Substitutions in a nanobody against a putative quinol monooxygenase

The target, a putative quinol monooxygenase from an unclassified Sphingomonas: MRAKAEPRRAIRMYAKELSWRCAASLVLRTRPRVQVNKGNEAMAKVALLIEMNAKPGKEAEVEAFLAKEASLVAGEPGTLTWHAAKIEGETGVYRVFDTFVDEAARDAHLNGPAGQEFFDKAGELFSESKMSRLQVVAHK

The starting nanobody: EVKLVESGGGLVQPGGSLRLSCAASGSSEILYIMGWYRQTPGKQRDLVADILGNRPRNYGDSVKGRFTISRDNTKNTVYLQMNSLKPEDTAVYYCYGVTFGGTKYWGQGTQVTVSS

Backbone model:
Amino acid sequence: MRAKAEPRRAIRMYAKELSWRCAASLVLRTRPRVQVNKGNEAMAKVALLIEMNAKPGKEAEVEAFLAKEASLVAGEPGTLTWHAAKIEGETGVYRVFDTFVDEAARDAHLNGPAGQEFFDKAGELFSESKMSRLQVVAHK
Amino acid sequence: EVKLVESGGGLVQPGGSLRLSCAASGSSEILYIMGWYRQTPGKQRDLVADILGNRPRNYGDSVKGRFTISRDNTKNTVYLQMNSLKPEDTAVYYCYGVTFGGTKYWGQGTQVTVSS
């Protein structure tokens, strides 16, 4: 699931050094292990969990806002994955989980356009919100 | 529960500078608006400046151009850089913050005294 196969950004960054998108830059390099996706663990070091409750009646607007957030995040080179989801069986309860290459990237996300847009809309859309800063301890 | 703690107040000469800080403790709640009010004895609290996320929003007329509010969105911490201080800036400065649910928190205040 995670946003491994991100399009443009990966291509820009990788098209030169390495197109790990297929983990298989293959031609003469049929000497594989070079392209083992070793960067996964080394790239995702920190994360954020945002817990949010929509104000009553604002659920559709929250989901539209989250879709806009996804587009803003797409421009962030150090944000490796970003997922917004709602809790099954509950109305208006959301979680956003993001991973980043390092703390500086996480800080840039929070202080950049996506972070500020979240703050700009918060009073209109949410009744409660909590942020947890996380260190990644495992991934696949 | 969020508690706001101010620091950086003190005594300074006219024309001098101070930097106030205010940090929230005791909670992971996000304070999406933070700011500063000030009060002199016998007067109402006046807005000095506030900030939405990391984007400054309001400044009191008497402090525009001299004071700068700032904030790191990664923290519930707001700063007030006060330059070109005047005796009329003498006051108790109160930090405040607002949660997404509309709850407001106030700090205990820090004294700023501008005098020769």

The site has a helical part, including target Asn111, Gln116, Phe118, Phe119 and Asp120, and a strand running from Ser127 to Arg133. The nanobody meets it with all three CDR loops and framework residues 72 to 74. Numbering is sequential along each chain; residues named here from 107 upward are the target's, and lower ones the binder's unless stated. Every structure and outcome comes from computation, and nothing has been measured.

The first candidate is N54R in CDR2. Asn54 hydrogen-bonds to the backbone of target Asn111 and makes a backbone hydrogen bond to Gln116. Predicted binding is essentially unchanged, so the starting design remains the baseline. Arginine keeps both bonds and rests against Asn111, while binder Asn73 trades a bond to Gln116 for one to Arg133; gains and losses may cancel.

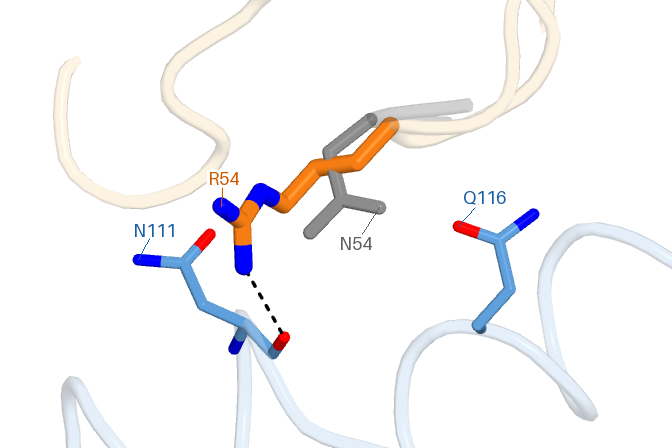
N54R beside Asn111 and Gln116, with the old side chain gray, the new one orange and target residues blue. Dashes in these pictures mark polar contacts in a single prediction; a bond that most other predictions lack is treated as absent in the text.

S28Q/G53M/N54E replaces the same asparagine, along with Ser28, which grazes target Lys130 and Met131, and Gly53, which grazes Gln116 and Phe119. This is a far poorer predicted binder, with no reliable placement. Methionine may crowd the helix, but the three effects cannot be separated.

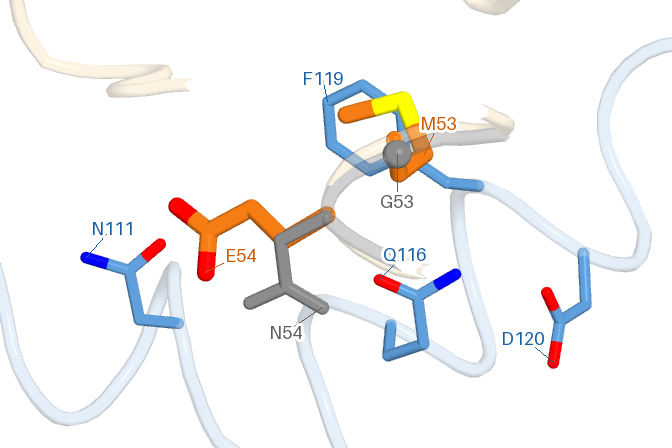
N54E and G53M overlaid on the earlier pose, near target Asn111, Gln116 and Phe119.

S28G/E29R/I30P rewrites part of CDR1. Ser28 and Glu29 only brush the strand, whereas Ile30 lies against target Phe118, Phe119 and Ser129 through Met131. The candidate is a much poorer predicted binder, and its pose is uncertain. Losing isoleucine's hydrophobic packing is one plausible cause.

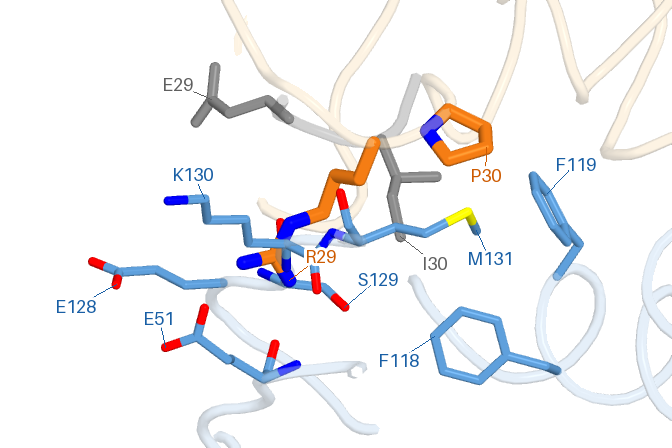
I30P and E29R overlaid on the earlier pose, near target Phe118, Phe119 and Met131.

In CDR3, G101P replaces a glycine whose backbone hydrogen-bonds to that of target Ser127. The result is a poorer predicted binder that cannot be placed with confidence. Proline lacks an amide hydrogen and restricts the backbone, either of which could disturb this pairing.

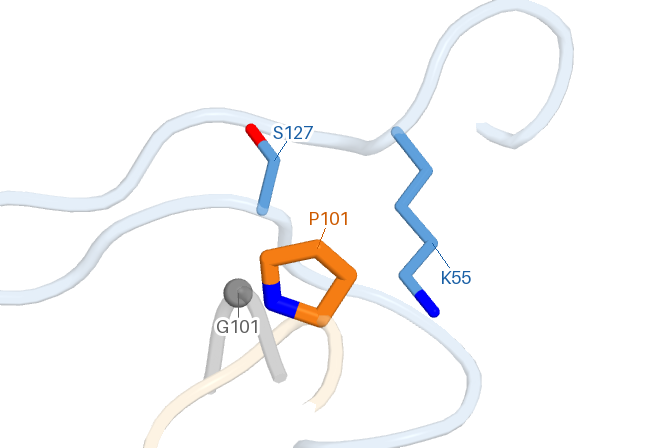
G101P overlaid on the earlier pose, near target Lys55 and Ser127.

Next door, G102K changes a glycine with no consistent target contact. It gives a better predicted binder and becomes the baseline. Lys102 packs against target Gly123 and hydrogen-bonds to the Phe126 backbone. That apparently outweighs the like charge of nearby target Lys55 and the loss of the Gly101 bond and some Ile30 packing.

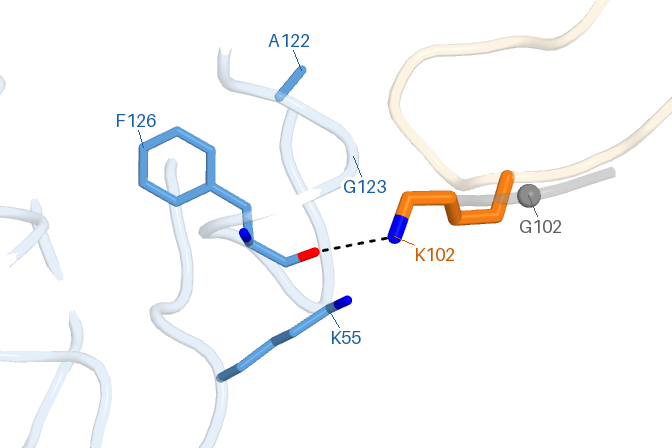
G102K near target Lys55, Gly123 and Phe126, with the old binder overlaid on the new pose.

S28T/I30T/N54Y alters Ser28, now just reaching target Arg133; Ile30, resting on Phe119 and Met131; and Asn54, bonded to Asn111 and Gln116. A far poorer predicted binder results, without a dependable pose. Threonine may be too small and polar for Ile30's hydrophobic patch, though it is not tested alone.

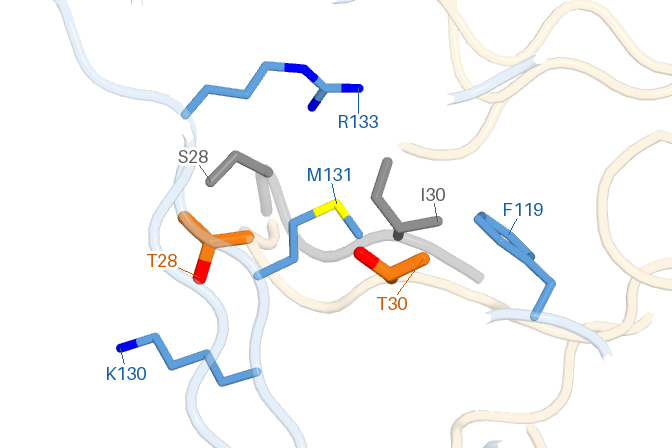
I30T and S28T overlaid on the earlier pose, near target Phe119, Met131 and Arg133.

S28N/E29T/Y32A changes that lightly engaged Ser28, a Glu29 with no regular partner, and Tyr32, which lies against target Phe119, Ala122 and Gly123. This is a better predicted binder, and all three substitutions join G102K in the baseline. Asn28 packs against Lys130 and Met131, pairs backbones with Met131 and hydrogen-bonds to Ser132. Ile30 regains its packing and pairs backbones with Ser129. Thr29 and Ala32 make only glancing contact, and CDR2 loses two backbone bonds to Gln116. Together the changes seem to let CDR1 settle along the strand.

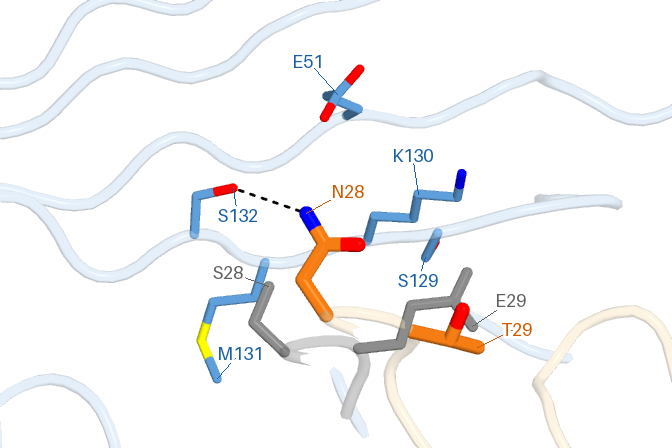
S28N and E29T near target Ser129 through Ser132, with the old binder overlaid on the new pose.

A32L enlarges the alanine, which only skims target Phe119. The candidate is a much poorer predicted binder. Leucine gains little contact, while binder Phe100 loses its packing against Phe119 and Gly123, and Asn28 against Met131. Bulk here may displace more useful neighbours.

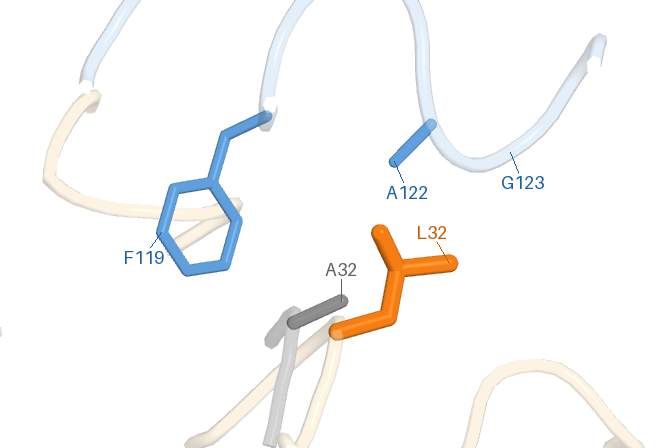
A32L beside target Phe119, Ala122 and Gly123.

N28S/R55S/T99D replaces the strand-bound Asn28, a Thr99 without lasting contact, and binder Arg55, which lies on target Gln116 and forms a salt bridge with Asp120. It is a far poorer predicted binder, in a shifted pose. Ser28 keeps only the backbone pairing, and Ser55 bonds to Gln116 but cannot replace the salt bridge. Either loss could contribute.

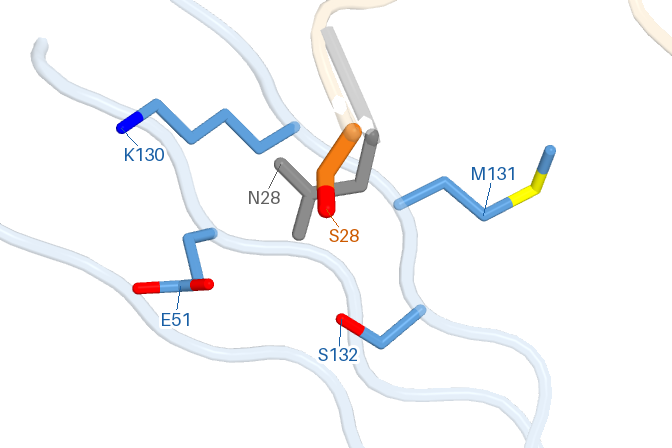
N28S beside target Lys130, Met131 and Ser132.

L52F puts a ring in place of a leucine that now just brushes target Phe119. Predicted binding is about level, and the baseline stands. Phe52 packs against Asn111, Gln116 and Phe119, but in a different pose, so these contacts probably do not simply add to the old ones.

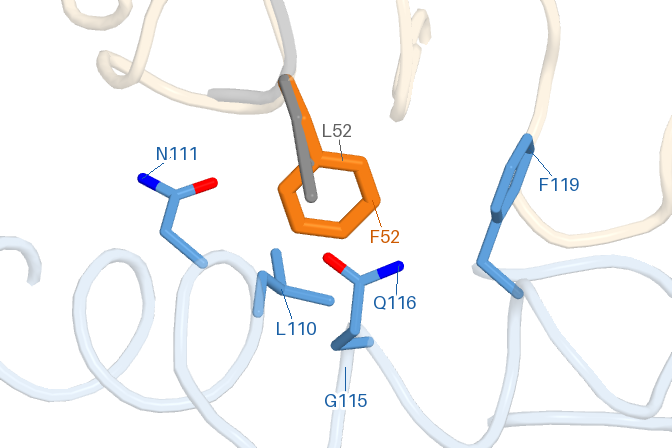
L52F near target Asn111, Gln116 and Phe119, with the old binder overlaid on the new pose.

L31W/L52Y/R55S exchanges two leucines at the edge of target Phe119 and the arginine paired with Asp120. This makes a much poorer predicted binder, with no trustworthy pose. Crowding by the rings and removal of the charge are both possible reasons.

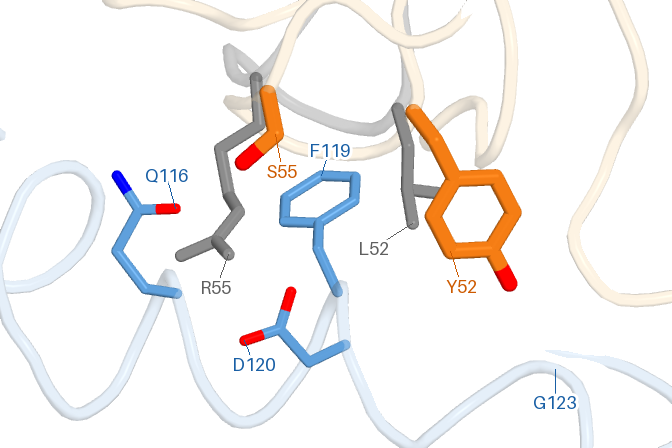
L52Y and R55S overlaid on the earlier pose, near target Gln116, Phe119 and Asp120.

I30V/R55N/F100W changes that arginine together with Ile30 and Phe100, which both pack against target Phe118, Phe119 and Ser129. The outcome is a far poorer predicted binder. The pose shifts: Val30 slides along the strand toward Arg133, Trp100 reaches Leu110 and Gly115, Asn55 bonds to the Asn111 backbone, and Asn28 loses its Met131 pairing. CDR1 appears to have slipped out of register.

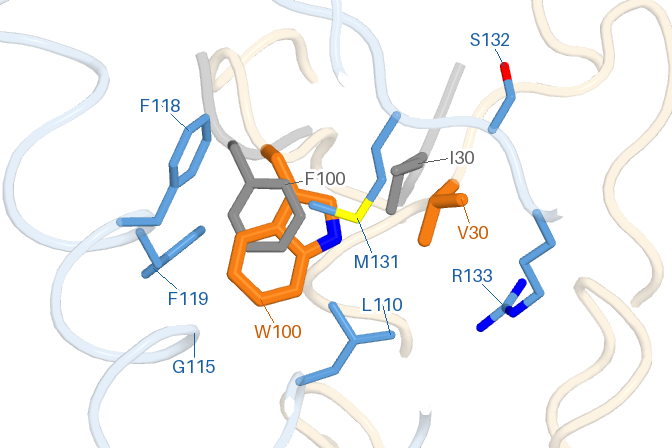
F100W and I30V near target Phe118, Phe119 and Met131, with the old binder overlaid on the new pose.

G101H adds a side chain to Gly101, which in this baseline again pairs with the backbone of target Ser127. It is a much poorer predicted binder. Histidine bonds to the Ser127 and Ser129 backbones and CDR2 gains bonds too, but Asn28 loses its packing and backbone pairing. The new contacts seem to cost CDR1 its hold on the strand.

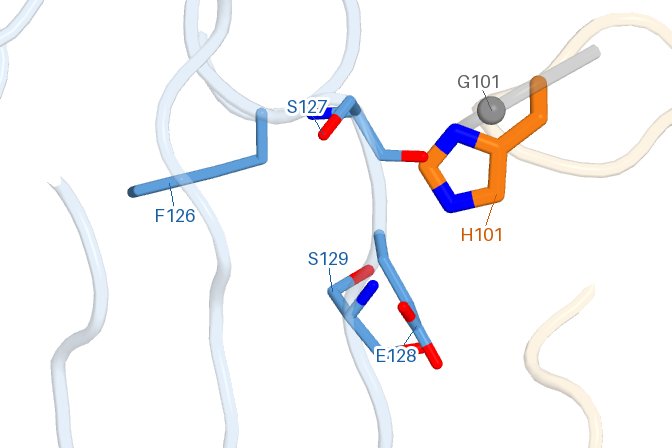
G101H beside target Phe126 through Ser129.

I30L/F100M/G101S replaces the two residues covering target Phe118 and Phe119, plus the glycine paired with Ser127. The candidate is a far poorer predicted binder. Leu30 and Met100 retain Phe118, but neither packs against Phe119, and Ser101 scarcely reaches Ser127. Shape, beyond hydrophobicity, may matter here.

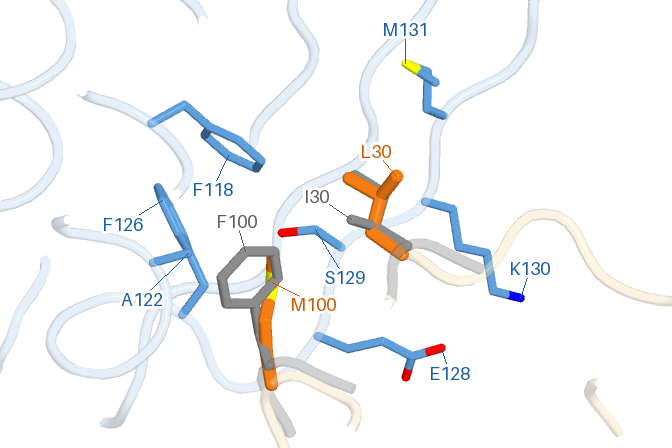
F100M and I30L beside target Phe118, Ala122, Ser129 and Met131.

A32I puts a branched side chain where alanine skims target Phe119. This yields a much poorer predicted binder. Ile32 packs against Phe119, but Phe100 loses that contact and Ile30 its backbone bond to Ser129. As with leucine, the position seems better left small.

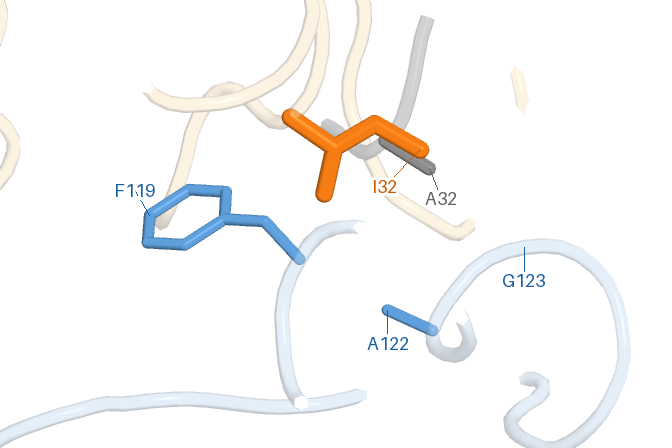
A32I beside target Phe119, Ala122 and Gly123.

N28H changes only the asparagine that engages target Lys130, Met131 and Ser132. It is a poorer predicted binder. Histidine preserves the backbone pairing but neither the packing nor the Ser132 bond, suggesting that the compact amide side chain itself contributes.

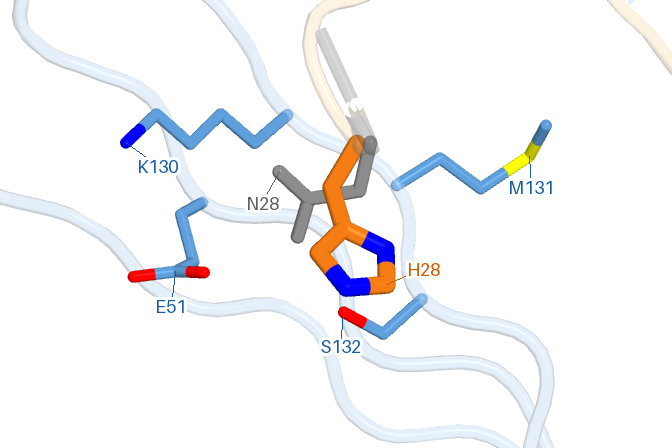
N28H beside target Lys130, Met131 and Ser132.

L31Y replaces a leucine in marginal contact with target Phe119. The result is a far poorer predicted binder. Tyrosine is equally peripheral, Asn28 loses its Met131 packing, and Asn73 trades a backbone bond to Asn111 for one to Arg133. These small changes do not explain so large a drop.

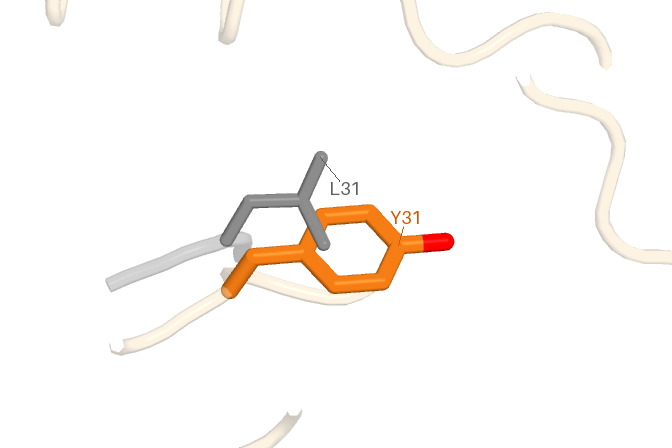
L31Y, with no target residue close enough to draw.

L52V/G53L/N54R alters two residues that graze target Phe119, and Asn54, which bonds to Gln116. This candidate is a much poorer predicted binder. In a shifted pose, Val52 has no stable contact, Leu53 meets Phe119 and Arg54 bonds to the Leu110 backbone, while framework Asn73 loses its bonds to Leu110 and Asn111. Bulk at position 53 may move the binder, although no candidate isolates it.

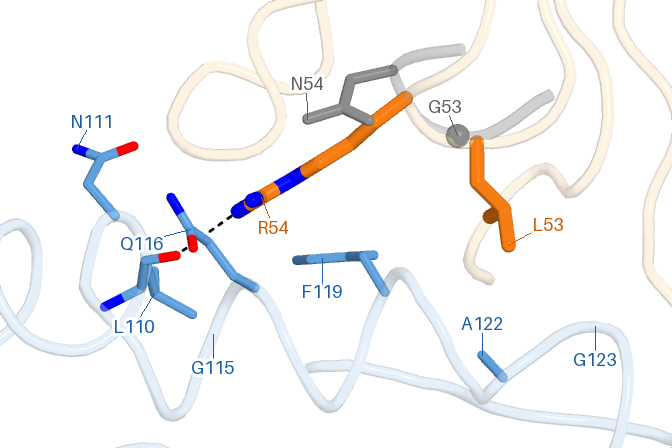
N54R and G53L near target Leu110, Gln116 and Phe119, with the old binder overlaid on the new pose.

The best design overall carries S28N/E29T/Y32A/G102K. It is a far better predicted binder than the start, with an interface modelled at moderate confidence.

Its sequence: EVKLVESGGGLVQPGGSLRLSCAASGSNTILAIMGWYRQTPGKQRDLVADILGNRPRNYGDSVKGRFTISRDNTKNTVYLQMNSLKPEDTAVYYCYGVTFGKTKYWGQGTQVTVSS

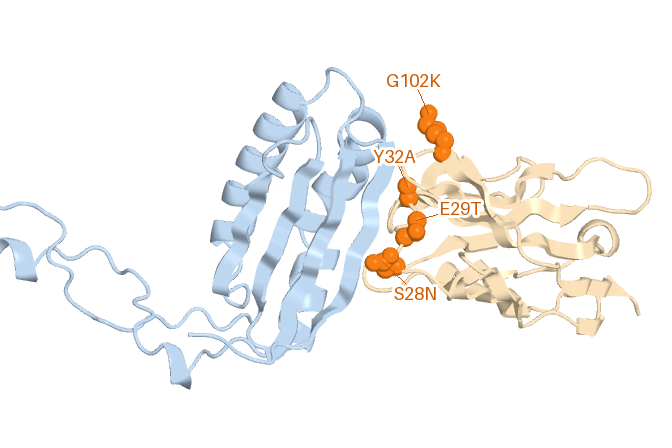
The final complex, target pale blue and binder pale orange, with side chains that differ from the start as orange spheres.

The predictions favor a binder that pairs with the target strand while covering Phe118 and Phe119. Binder Asn28, Ile30 and Gly101 supply the backbone bonds, with the small amide at 28 also reaching Ser132. Isoleucine at 30 and phenylalanine at 100 provide the hydrophobic cover. On the helical side, polar Asn54 meets Gln116, positive Arg55 pairs with Asp120, and framework Asp72, Asn73 and Thr74 hold the region around Leu110 and Asn111. Positions 30, 55 and 100 change only in combinations, so their preferences are less certain. Lysine is favored over glycine at 102, although it is not among the final interface contacts.

The predictions disfavor leucine or isoleucine in place of Ala32, tyrosine at 31, histidine at 28, replacement of Gly101 and probably bulk at 53. Above all, they argue against gaining a local contact at the expense of CDR1's strand pairing or the existing packing on target Phe119.